The most distinctive residue of this site is a leucine held between two serines, a greasy side chain in a polar stretch of strand. It belongs to a CesT family type III secretion chaperone from Erwiniaceae, a kind of protein that escorts bacterial effectors before their export. The binder is an 80-residue minibinder. Everything below, structures and outcomes alike, is computed; nothing has been measured at the bench.

Target sequence: MAASNALKNLLMPLLQAPGEAAPALEDSDSYTLSLSQDLLLELSETPQEFLTVSCLLDIPQERYDEWETLAILLQSNLLGMEHPPIITGLLIEQKKVILWTRQPFVVMDTQSMKVLVERFARQAEHVQAWLLESVETESVEE

Starting binder sequence: GPPLFPDPEDYDEVLIYEVTSEEEYYKMKEELEKRFGKDDELYKRTIKNIERLMKEKGMKTYFVLIYSKDKDFEILVANN

Modelled complex:
């Protein structure tokens, strides 16, 4: 029978330190993870049998109003992206960027989950930093 | 780039807290302040992160793992 605990079982080994017991996580469809970063990652089993990792990023009004911002966010979804793809979306009413990725649990183990979460967090940091950069009328030479 | 999950061989000590109530939160906060000092960047980041989670998710069970040595990290996990 497929375990309803797949997410927990992949996550717990990443939280274990030598000589220490791992945290006793409750069974759950989702967990919120904060690593030594100023970002909140949602890890969930949605839909059933799939890991979804997602993150919401605030977008300053000035950045939101520039057409270049929307174009660059769209370009991040081009076919050349690394597998598994990290998808960039825009929540218009909330003025937030959402990043998300999804993989079936059947192709994952703890190591591949670690690699995916770390890559996801780095991408989220890069997008956040870019969103927060001052909007300037910069030279077209760039 | 640098890993976000600690390499166990880089650390001397792991501090583990399970926080299930406001009382336990303030107890942990007092212990961390005593150990690291009020102005310590790891202390301030940890408190900021857990208070943000508590504000956004309410009082849940939080697991706080702090890896100590030259590379101090914290990992916060909240059940949803």
């Amino acid at each position: 029978m497929a375990a309803s605990n797949a997410l927990k079982n992949l996550l717990m080994p990443l939280l274990q330190a030598p000589g220490e017991a791992a945290p006793a996580l409750e069974d759950s469809d989702s967990y919120t993870l904060s690593l030594s970063q100023d970002l909140l990652l949602e890890l969930s089993e949605t839909p059933q049998e799939f890991l979804t990792v997602s993150c919401l990023l605030d977008i300053p009004q000035e950045r939101y109003d520039e057409w270049e911002t929307l174009a660059i966010l769209l370009q991040s979804n081009l076919l050349g992206m690394e597998h598994p793809p990290i998808i960039t979306g825009l929540l218009i009413e909330q003025k937030k960027v959402i990043l998300w990725t999804r993989q079936p649990f059947v192709v994952m183990d703890t190591q591949s989950m670690k690699v995916l979460v770390e890559r996801f967090a780095r991408q989220a940091e890069h997008v956040q930093a870019w969103l927060l950069e001052s909007v300037e009328t910069e030279s077209v030479e760039e | 780039g640098p890993p976000l999950f600690p390499d166990p061989e880089d650390y001397d000590e792991v501090l583990i807290y399970e926080v299930t109530s406001e009382e336990e939160y303030y107890k942990m906060k007092e212990e961390l302040e005593k150990r690291f000092g009020k102005d310590d960047e790891l202390y301030k980041r940890t408190i900021k992160n857990i208070e943000r989670l508590m504000k956004e998710k309410g009082m849940k069970t939080y697991f706080v793992l702090i890896y100590s040595k030259d590379k101090d990290f914290e990992i916060l996990v909240a059940n949803n």

That leucine is the target's Leu35. In the starting model the binder's Leu4, Phe5 and Ile75 all rest against it, and the binder's third strand pairs, backbone to backbone, with the target's Ser30 to Ser36 stretch. Target Lys114, Val117 and Glu118 line one side, while target Asp38 and Glu42 offer negative charge. Each round tries one or two mutations on the running best, which changes only when a round improves on it.

Q: Pro2 sits in the binder's N-terminal loop, with only a light touch on target Arg122. Estimate whether p.Pro2Lys improves, impairs or maintains binding.

A: Likely impairs, so the start remains the running best. Lys2 makes no lasting contact, and nearby Leu4 loses its hold on target Glu118. A positive charge placed near Arg122 may be unwelcome.

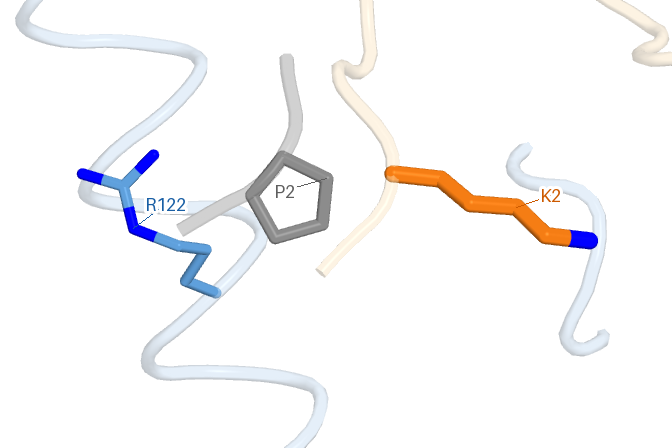
Close-up of p.Pro2Lys, with the old side chain gray, the new one orange and the target's Arg122 blue. Here and below, any dashes link polar atoms that lie close in one sampled model; the text goes by what most predictions agree on, which may be fewer bonds.

Q: Phe63, on the binder's second strand, lies against target Pro23, Ala24 and Leu25. Asn80, at the C-terminus, hydrogen-bonds with target Ser30, Thr32 and Glu42. True or false: compared with the running best, p.Phe63His with p.Asn80Asp changes binding to the target very little.

A: True, by prediction; the running best stays as it was. His63 keeps Pro23 and Leu25 and gains a hydrogen bond to the backbone of Ala24. Asp80 keeps Ser30 but loses Thr32 and Glu42. Gains and losses may offset each other, though the pair cannot be separated.

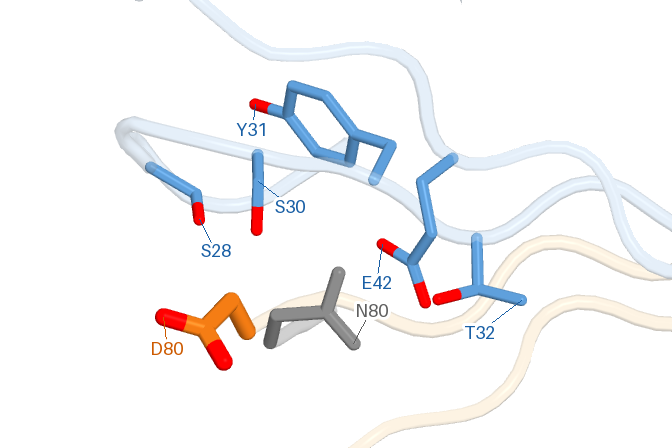
Close-up of p.Asn80Asp, with the target's Ser28, Ser30, Tyr31, Thr32 and Glu42.

Q: Leu4, in the N-terminal loop, touches target Leu35, Gln37 and Glu118, and its backbone hydrogen-bonds to Glu118. Glu18, on the first strand, touches nothing on the target. How does p.Leu4Phe with p.Glu18Gln look for binding?

A: Promising: predicted binding improves, and both mutations are carried forward. Phe4 itself keeps only Glu118, but neighboring Pro3 now reaches target Gln37, Ala121 and Arg122. The larger ring may help the loop settle differently; Gln18 still has no contact, and the round does not say which mutation matters.

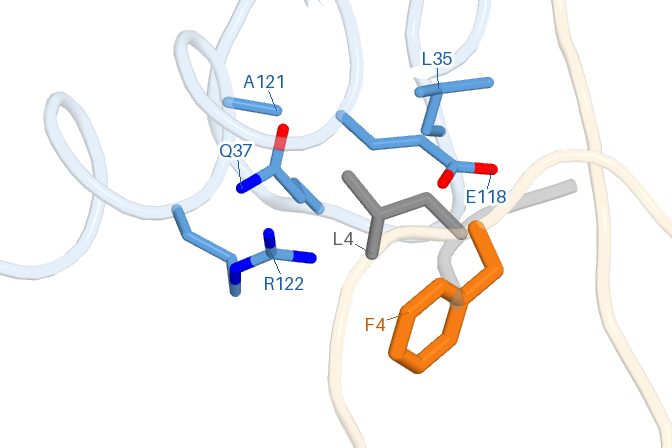
Close-up of p.Leu4Phe, with the target's Leu35, Gln37, Glu118, Ala121 and Arg122.

Q: Glu74, on the binder's third strand, hydrogen-bonds with target Ser36 through both backbone and side chain. Explain how p.Glu74Phe changes binding to the target.

A: It boosts predicted binding, and Phe74 joins the running best. The modelled binder shifts, and the new ring rests on target Leu15 and Leu33 instead of bonding to Ser36. Trading a charged side chain for a greasy one plausibly suits those leucines.

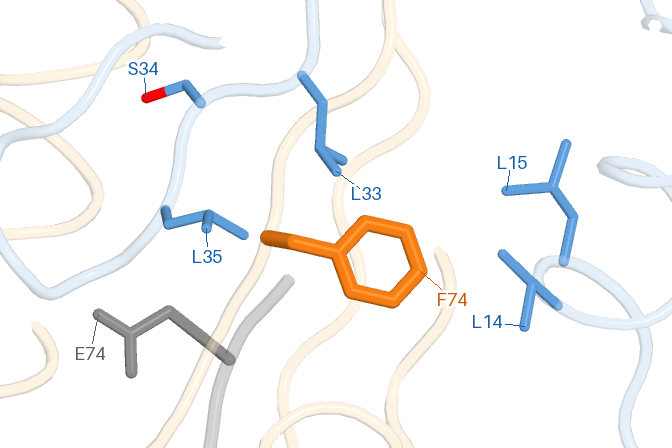
Close-up of p.Glu74Phe, the old binder laid onto the new pose, with the target's Leu14, Leu15, Leu33, Ser34 and Leu35.

Q: Asp72, near the start of the third strand, hydrogen-bonds to target Ser36. Is the p.Asp72Pro variant predicted to bind the target more strongly?

A: Yes, it appears to bind more strongly, and Pro72 is carried forward. Yet Pro72 touches nothing on the target. The pose shifts again, with Pro3 gaining target Leu35, Gln37 and Ala121 while Phe4 and Phe5 each lose a backbone hydrogen bond. The contacts alone don't explain the gain.

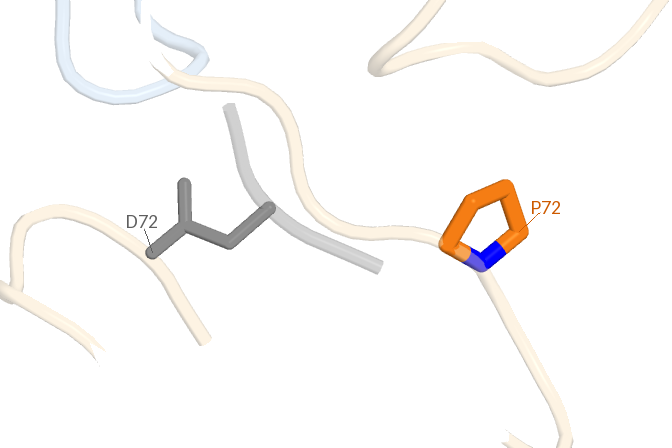
Close-up of p.Asp72Pro, the old binder laid onto the new pose, with no target residue close enough to be drawn.

Q: Phe5, in the N-terminal loop, now fills a pocket of target Leu11, Leu14, Leu15, Leu33, Leu35, Lys114, Val117 and Glu118. Estimate whether p.Phe5Leu improves, impairs or maintains binding.

A: Likely impairs, and by a wide margin; the mutation is dropped. Leu5 keeps backbone hydrogen bonds but touches only Lys114 and Val117 with its side chain. The smaller, non-aromatic group probably leaves the pocket underfilled.

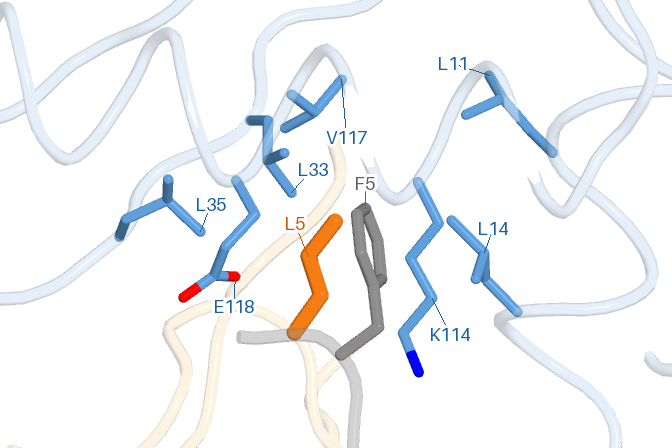
Close-up of p.Phe5Leu, with the target's Leu11, Leu14, Leu33, Leu35, Lys114, Val117 and Glu118.

Q: Arg52, on the binder's second helix, lies against target Leu40. True or false: compared with the running best, p.Arg52Lys changes binding to the target very little.

A: True, by prediction, and Arg52 stays in the running best. Lys52 has a weaker touch on Leu40, but the positive charge is preserved, which may be enough here.

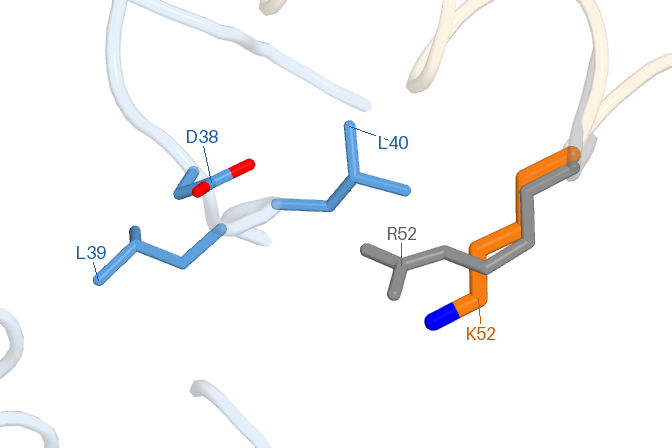
Close-up of p.Arg52Lys, with the target's Asp38, Leu39 and Leu40.

Q: Asn49, on the second helix, hydrogen-bonds to target Ser34 and to the backbone of Gln37, and rests on Leu40. Phe63 lies against target Pro23 and Leu25. How does p.Asn49Ile with p.Phe63Leu look for binding?

A: Poor; predicted binding deteriorates, and neither mutation is kept. Ile49 cannot replace the side-chain hydrogen bonds, and Leu63 keeps Pro23 but loses Leu25. Either loss could contribute, and the round does not separate them.

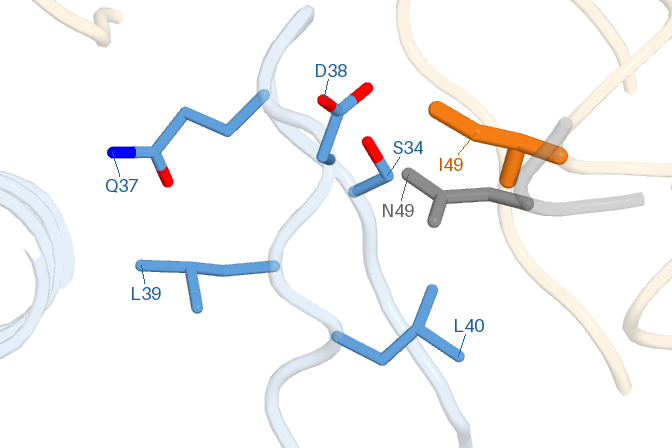
Close-up of p.Asn49Ile, with the target's Ser34, Gln37, Asp38, Leu39 and Leu40.

Q: Val77, on the third strand, nestles against target Leu15 and Tyr31. Explain how p.Val77Phe changes binding to the target.

A: It severely erodes predicted binding, so Val77 stays. Phe77 gains a backbone pairing with target Thr32 but loses both side-chain contacts. The bulkier ring probably doesn't fit where valine does.

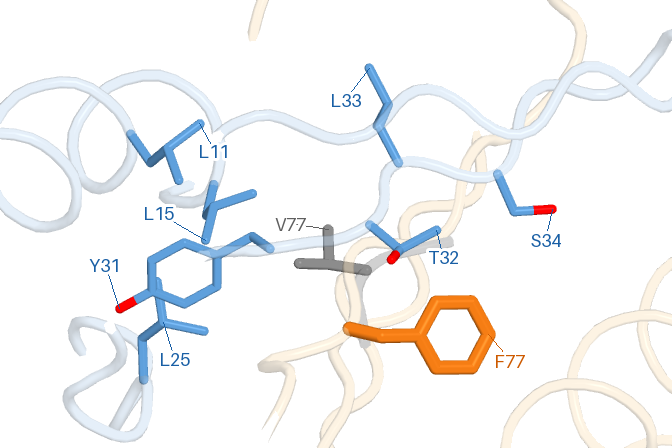
Close-up of p.Val77Phe, with the target's Leu11, Leu15, Leu25, Tyr31, Thr32, Leu33 and Ser34.

Q: Phe4 in the running best only grazes target Leu35 and Glu118. Is the p.Phe4Ile variant predicted to bind the target more strongly?

A: No, it appears to bind more weakly, and Phe4 is retained. Ile4 actually sits more firmly on Glu118, while Val14 elsewhere loses target Pro18. The contacts at position 4 don't account for the result.

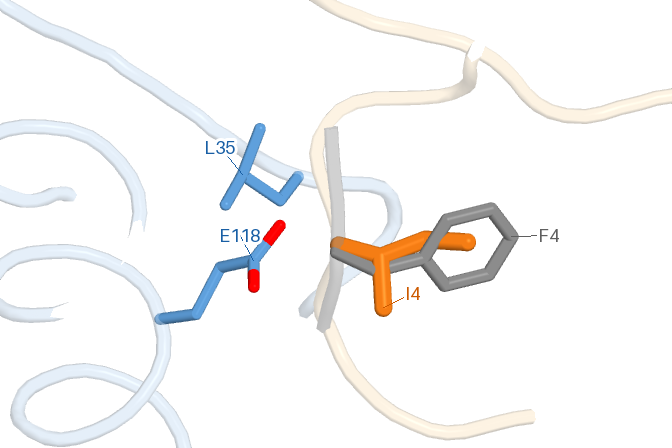
Close-up of p.Phe4Ile, with the target's Leu35 and Glu118.

Q: In the current pose, Phe74 meets target Ser36 through backbone hydrogen bonds alone. Estimate whether p.Phe74Glu, which restores the starting residue, improves, impairs or maintains binding.

A: Likely impairs, and strongly; Phe74 stays. The backbone bonds to Ser36 survive intact, so they can't explain the fall. Some contacts are lost elsewhere, among them Arg45 with target Asp38, but the cause remains unclear.

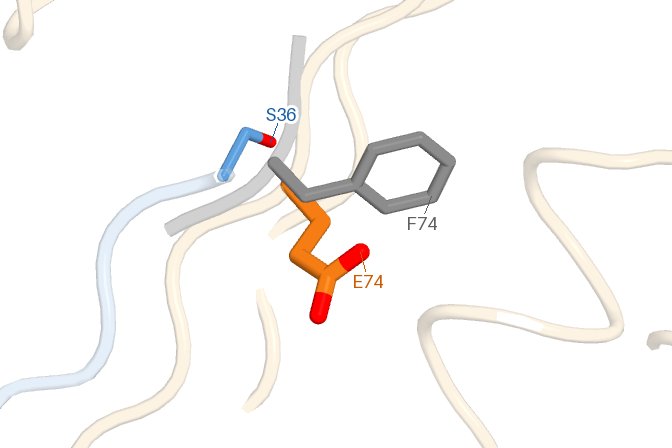
Close-up of p.Phe74Glu, with the target's Ser36.

Q: Two third-strand residues face the target: Phe73 against Leu35 and Ser36, and Ile75 against Leu15 and Leu35. True or false: compared with the running best, p.Phe73Gln with p.Ile75Arg changes binding to the target very little.

A: False; predicted binding deteriorates greatly, and the running best is unchanged. Neither Gln73 nor Arg75 keeps a lasting contact. Polar and charged groups are likely poor partners for these leucines, though the pair hides each mutation's share.

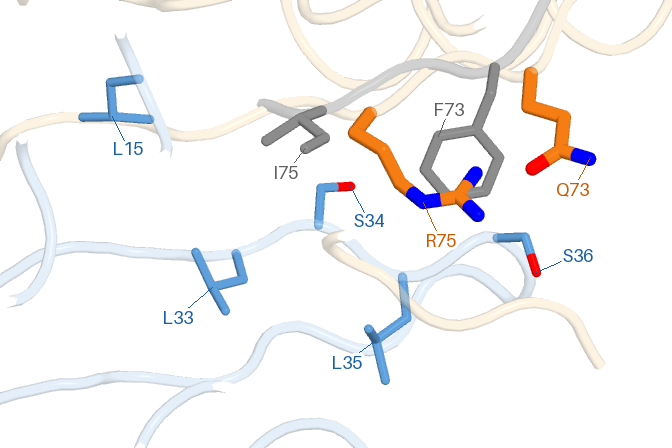
Close-up of p.Ile75Arg and p.Phe73Gln, with the target's Leu15, Leu33, Ser34, Leu35 and Ser36.

Q: Back to Phe74 and its backbone bonds to target Ser36. How does p.Phe74Arg look for binding?

A: Poor; predicted binding deteriorates by a large margin, and Phe74 stays. Arg74 loses the Ser36 bonds and only brushes Ser34 and Leu35, while Pro3 lets go of Leu35, Gln37 and Ala121. A charged side chain seems a poor substitute here.

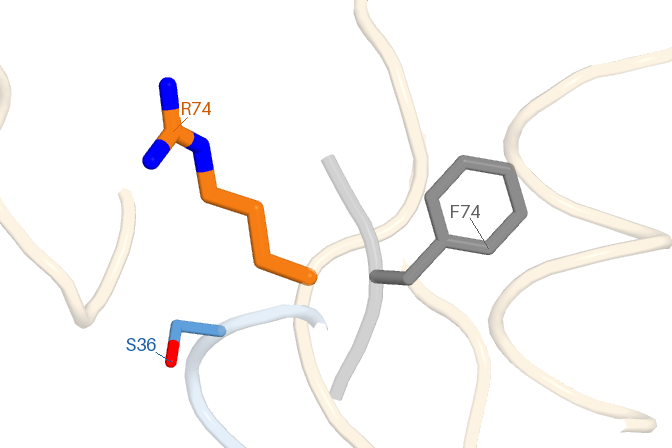
Close-up of p.Phe74Arg, with the target's Ser36.

Q: The same Phe74, with the same Ser36 bonds, can also be swapped for another greasy residue. Explain how p.Phe74Leu changes binding to the target.

A: It erodes predicted binding heavily, and Phe74 is kept again. Leu74 has faint contacts with target Leu15, Ser34 and Leu35, but the Ser36 bonds are gone. Being hydrophobic is evidently not enough in the model; the aromatic ring may matter.

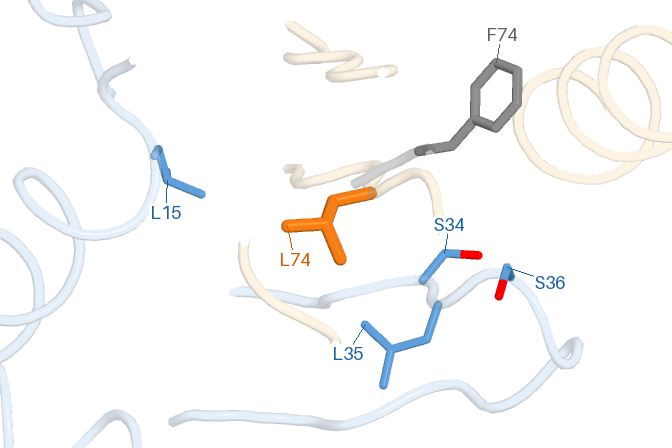
Close-up of p.Phe74Leu, with the target's Leu15, Ser34, Leu35 and Ser36.

Q: Phe5 still fills its pocket between target Leu11, Leu14, Leu15, Leu33, Leu35 and the Lys114 to Glu118 helix. Is the p.Phe5Asn variant predicted to bind the target more strongly?

A: No, it appears to bind more weakly, and Phe5 remains. Asn5 has only glancing contact with target Pro13, Leu14 and Gln16. A small polar group is probably ill suited to a pocket lined with leucines, even though Phe4 picks up Leu14, Leu15 and Leu35.

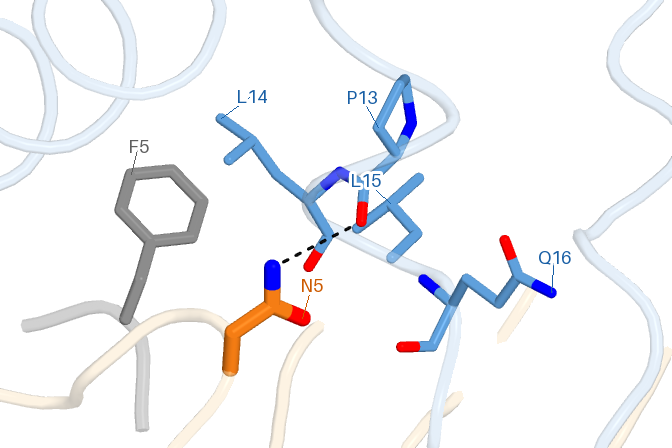
Close-up of p.Phe5Asn, the old binder laid onto the new pose, with the target's Pro13, Leu14, Leu15 and Gln16.

Q: Arg45, on the second helix, forms a salt bridge with target Asp38, hydrogen-bonds to the backbone of Ser36 and touches Gln37. Estimate whether p.Arg45Glu improves, impairs or maintains binding.

A: Likely impairs, and severely; Arg45 stays. The pose shifts and Glu45 retains only a faint touch on Ser36. Reversing the charge removes the attraction to Asp38 and probably replaces it with repulsion.

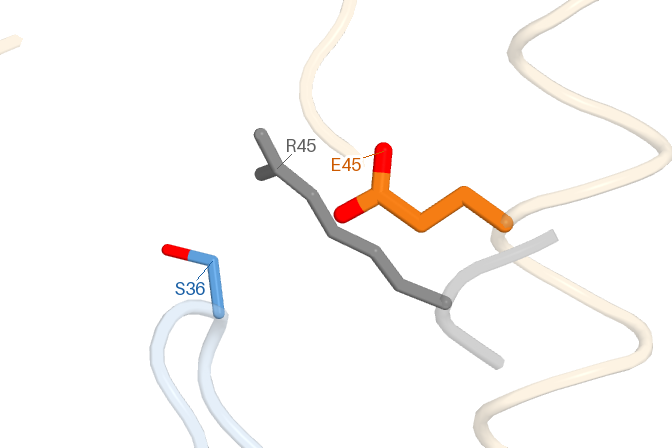
Close-up of p.Arg45Glu, the old binder laid onto the new pose, with the target's Ser36.

Q: Phe63 lies on target Pro23 and Leu25, and Asn79, at the end of the third strand, on target Glu26 and Tyr31. True or false: compared with the running best, p.Phe63Asp with p.Asn79Asp changes binding to the target very little.

A: False; predicted binding deteriorates sharply, and neither mutation is kept. Asp63 hardly meets Pro23 and Leu25. Asp79 gains hydrogen bonds with Ser30 and Thr32, but lies close to the like-charged Glu42. Added negative charge may hurt, though the blame can't be divided.

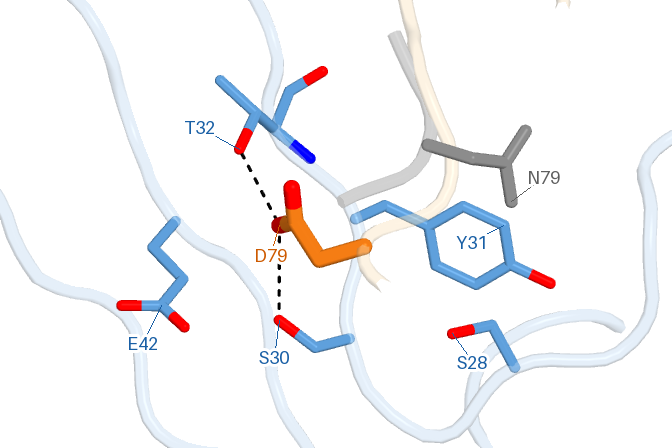
Close-up of p.Asn79Asp, the old binder laid onto the new pose, with the target's Ser28, Ser30, Tyr31, Thr32 and Glu42.

Q: Arg45 again holds target Asp38, Gln37 and the Ser36 backbone. How does p.Arg45Asp look for binding?

A: Poor; predicted binding deteriorates greatly, and Arg45 stays. Asp45 keeps none of these contacts. As with glutamate, a negative side chain is likely a bad match for Asp38.

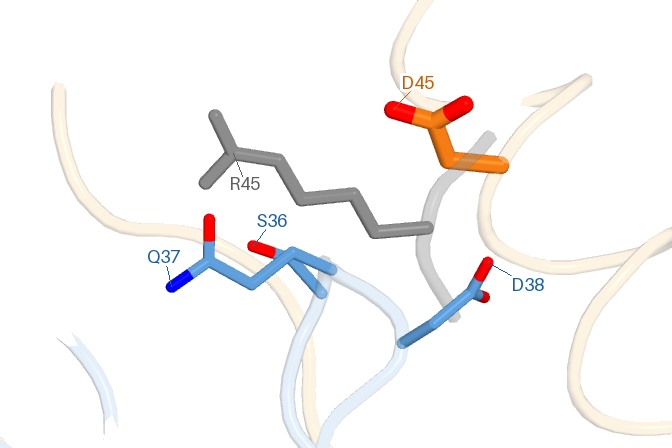
Close-up of p.Arg45Asp, with the target's Ser36, Gln37 and Asp38.

Q: Phe5, in its leucine-lined pocket, can be changed while keeping an aromatic ring. Explain how p.Phe5Tyr changes binding to the target.

A: It erodes predicted binding badly, so Phe5 holds its place. Tyr5 keeps Leu14, Leu15 and Val117 but loses the other pocket contacts and the backbone bond to Glu118. The added polar hydroxyl may be poorly accommodated.

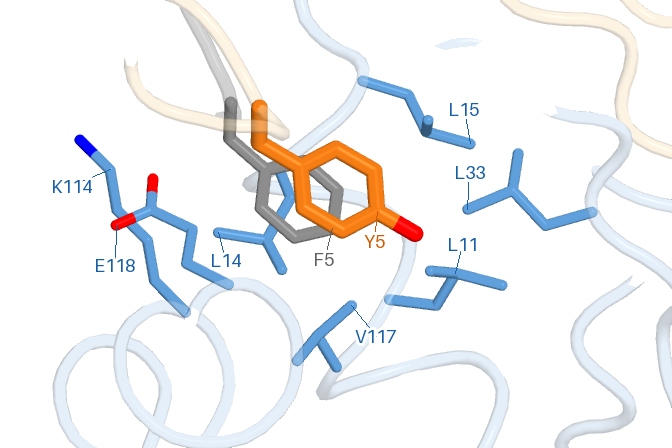
Close-up of p.Phe5Tyr, with the target's Leu11, Leu14, Leu15, Leu33, Lys114, Val117 and Glu118.

The overall best is therefore the start plus p.Leu4Phe, p.Glu18Gln, p.Glu74Phe and p.Asp72Pro, predicted to bind far better than the start.

Final binder sequence: GPPFFPDPEDYDEVLIYQVTSEEEYYKMKEELEKRFGKDDELYKRTIKNIERLMKEKGMKTYFVLIYSKDKPFFILVANN

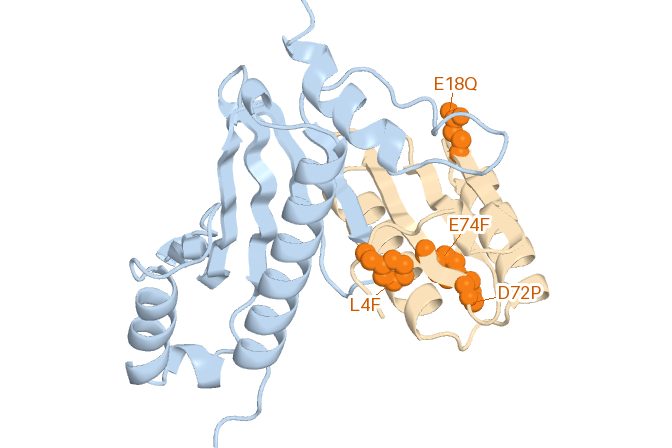
The whole final complex, target pale blue and binder pale orange, with side chains that differ from the start as orange spheres.

What does this target want from a binder? The predictions favor, above all, phenylalanine at binder position 5, in the pocket around target Leu14, Leu35 and Val117: leucine, asparagine and tyrosine all do worse. They favor phenylalanine at 74 too, over glutamate, arginine and leucine, although its visible contacts don't fully say why. At 45 they favor arginine facing target Asp38, and acidic residues there should be avoided. At 52, arginine and lysine serve equally well.

Val77 suits its place beside target Leu15 and Tyr31, where phenylalanine does not. Phe73 and Ile75 appear to need to stay hydrophobic, though they were changed only together. At position 4, phenylalanine is favored over isoleucine; its advantage over leucine came alongside p.Glu18Gln. Proline helps at 72 without touching the target, and proline is preferred to lysine at 2. Evidence at 49, 63, 79 and 80 comes only from paired mutations, so it is weaker: keeping Asn49's hydrogen bonds and avoiding an acid at 63 are cautious choices, while histidine at 63 with aspartate at 80 was tolerated in the starting design.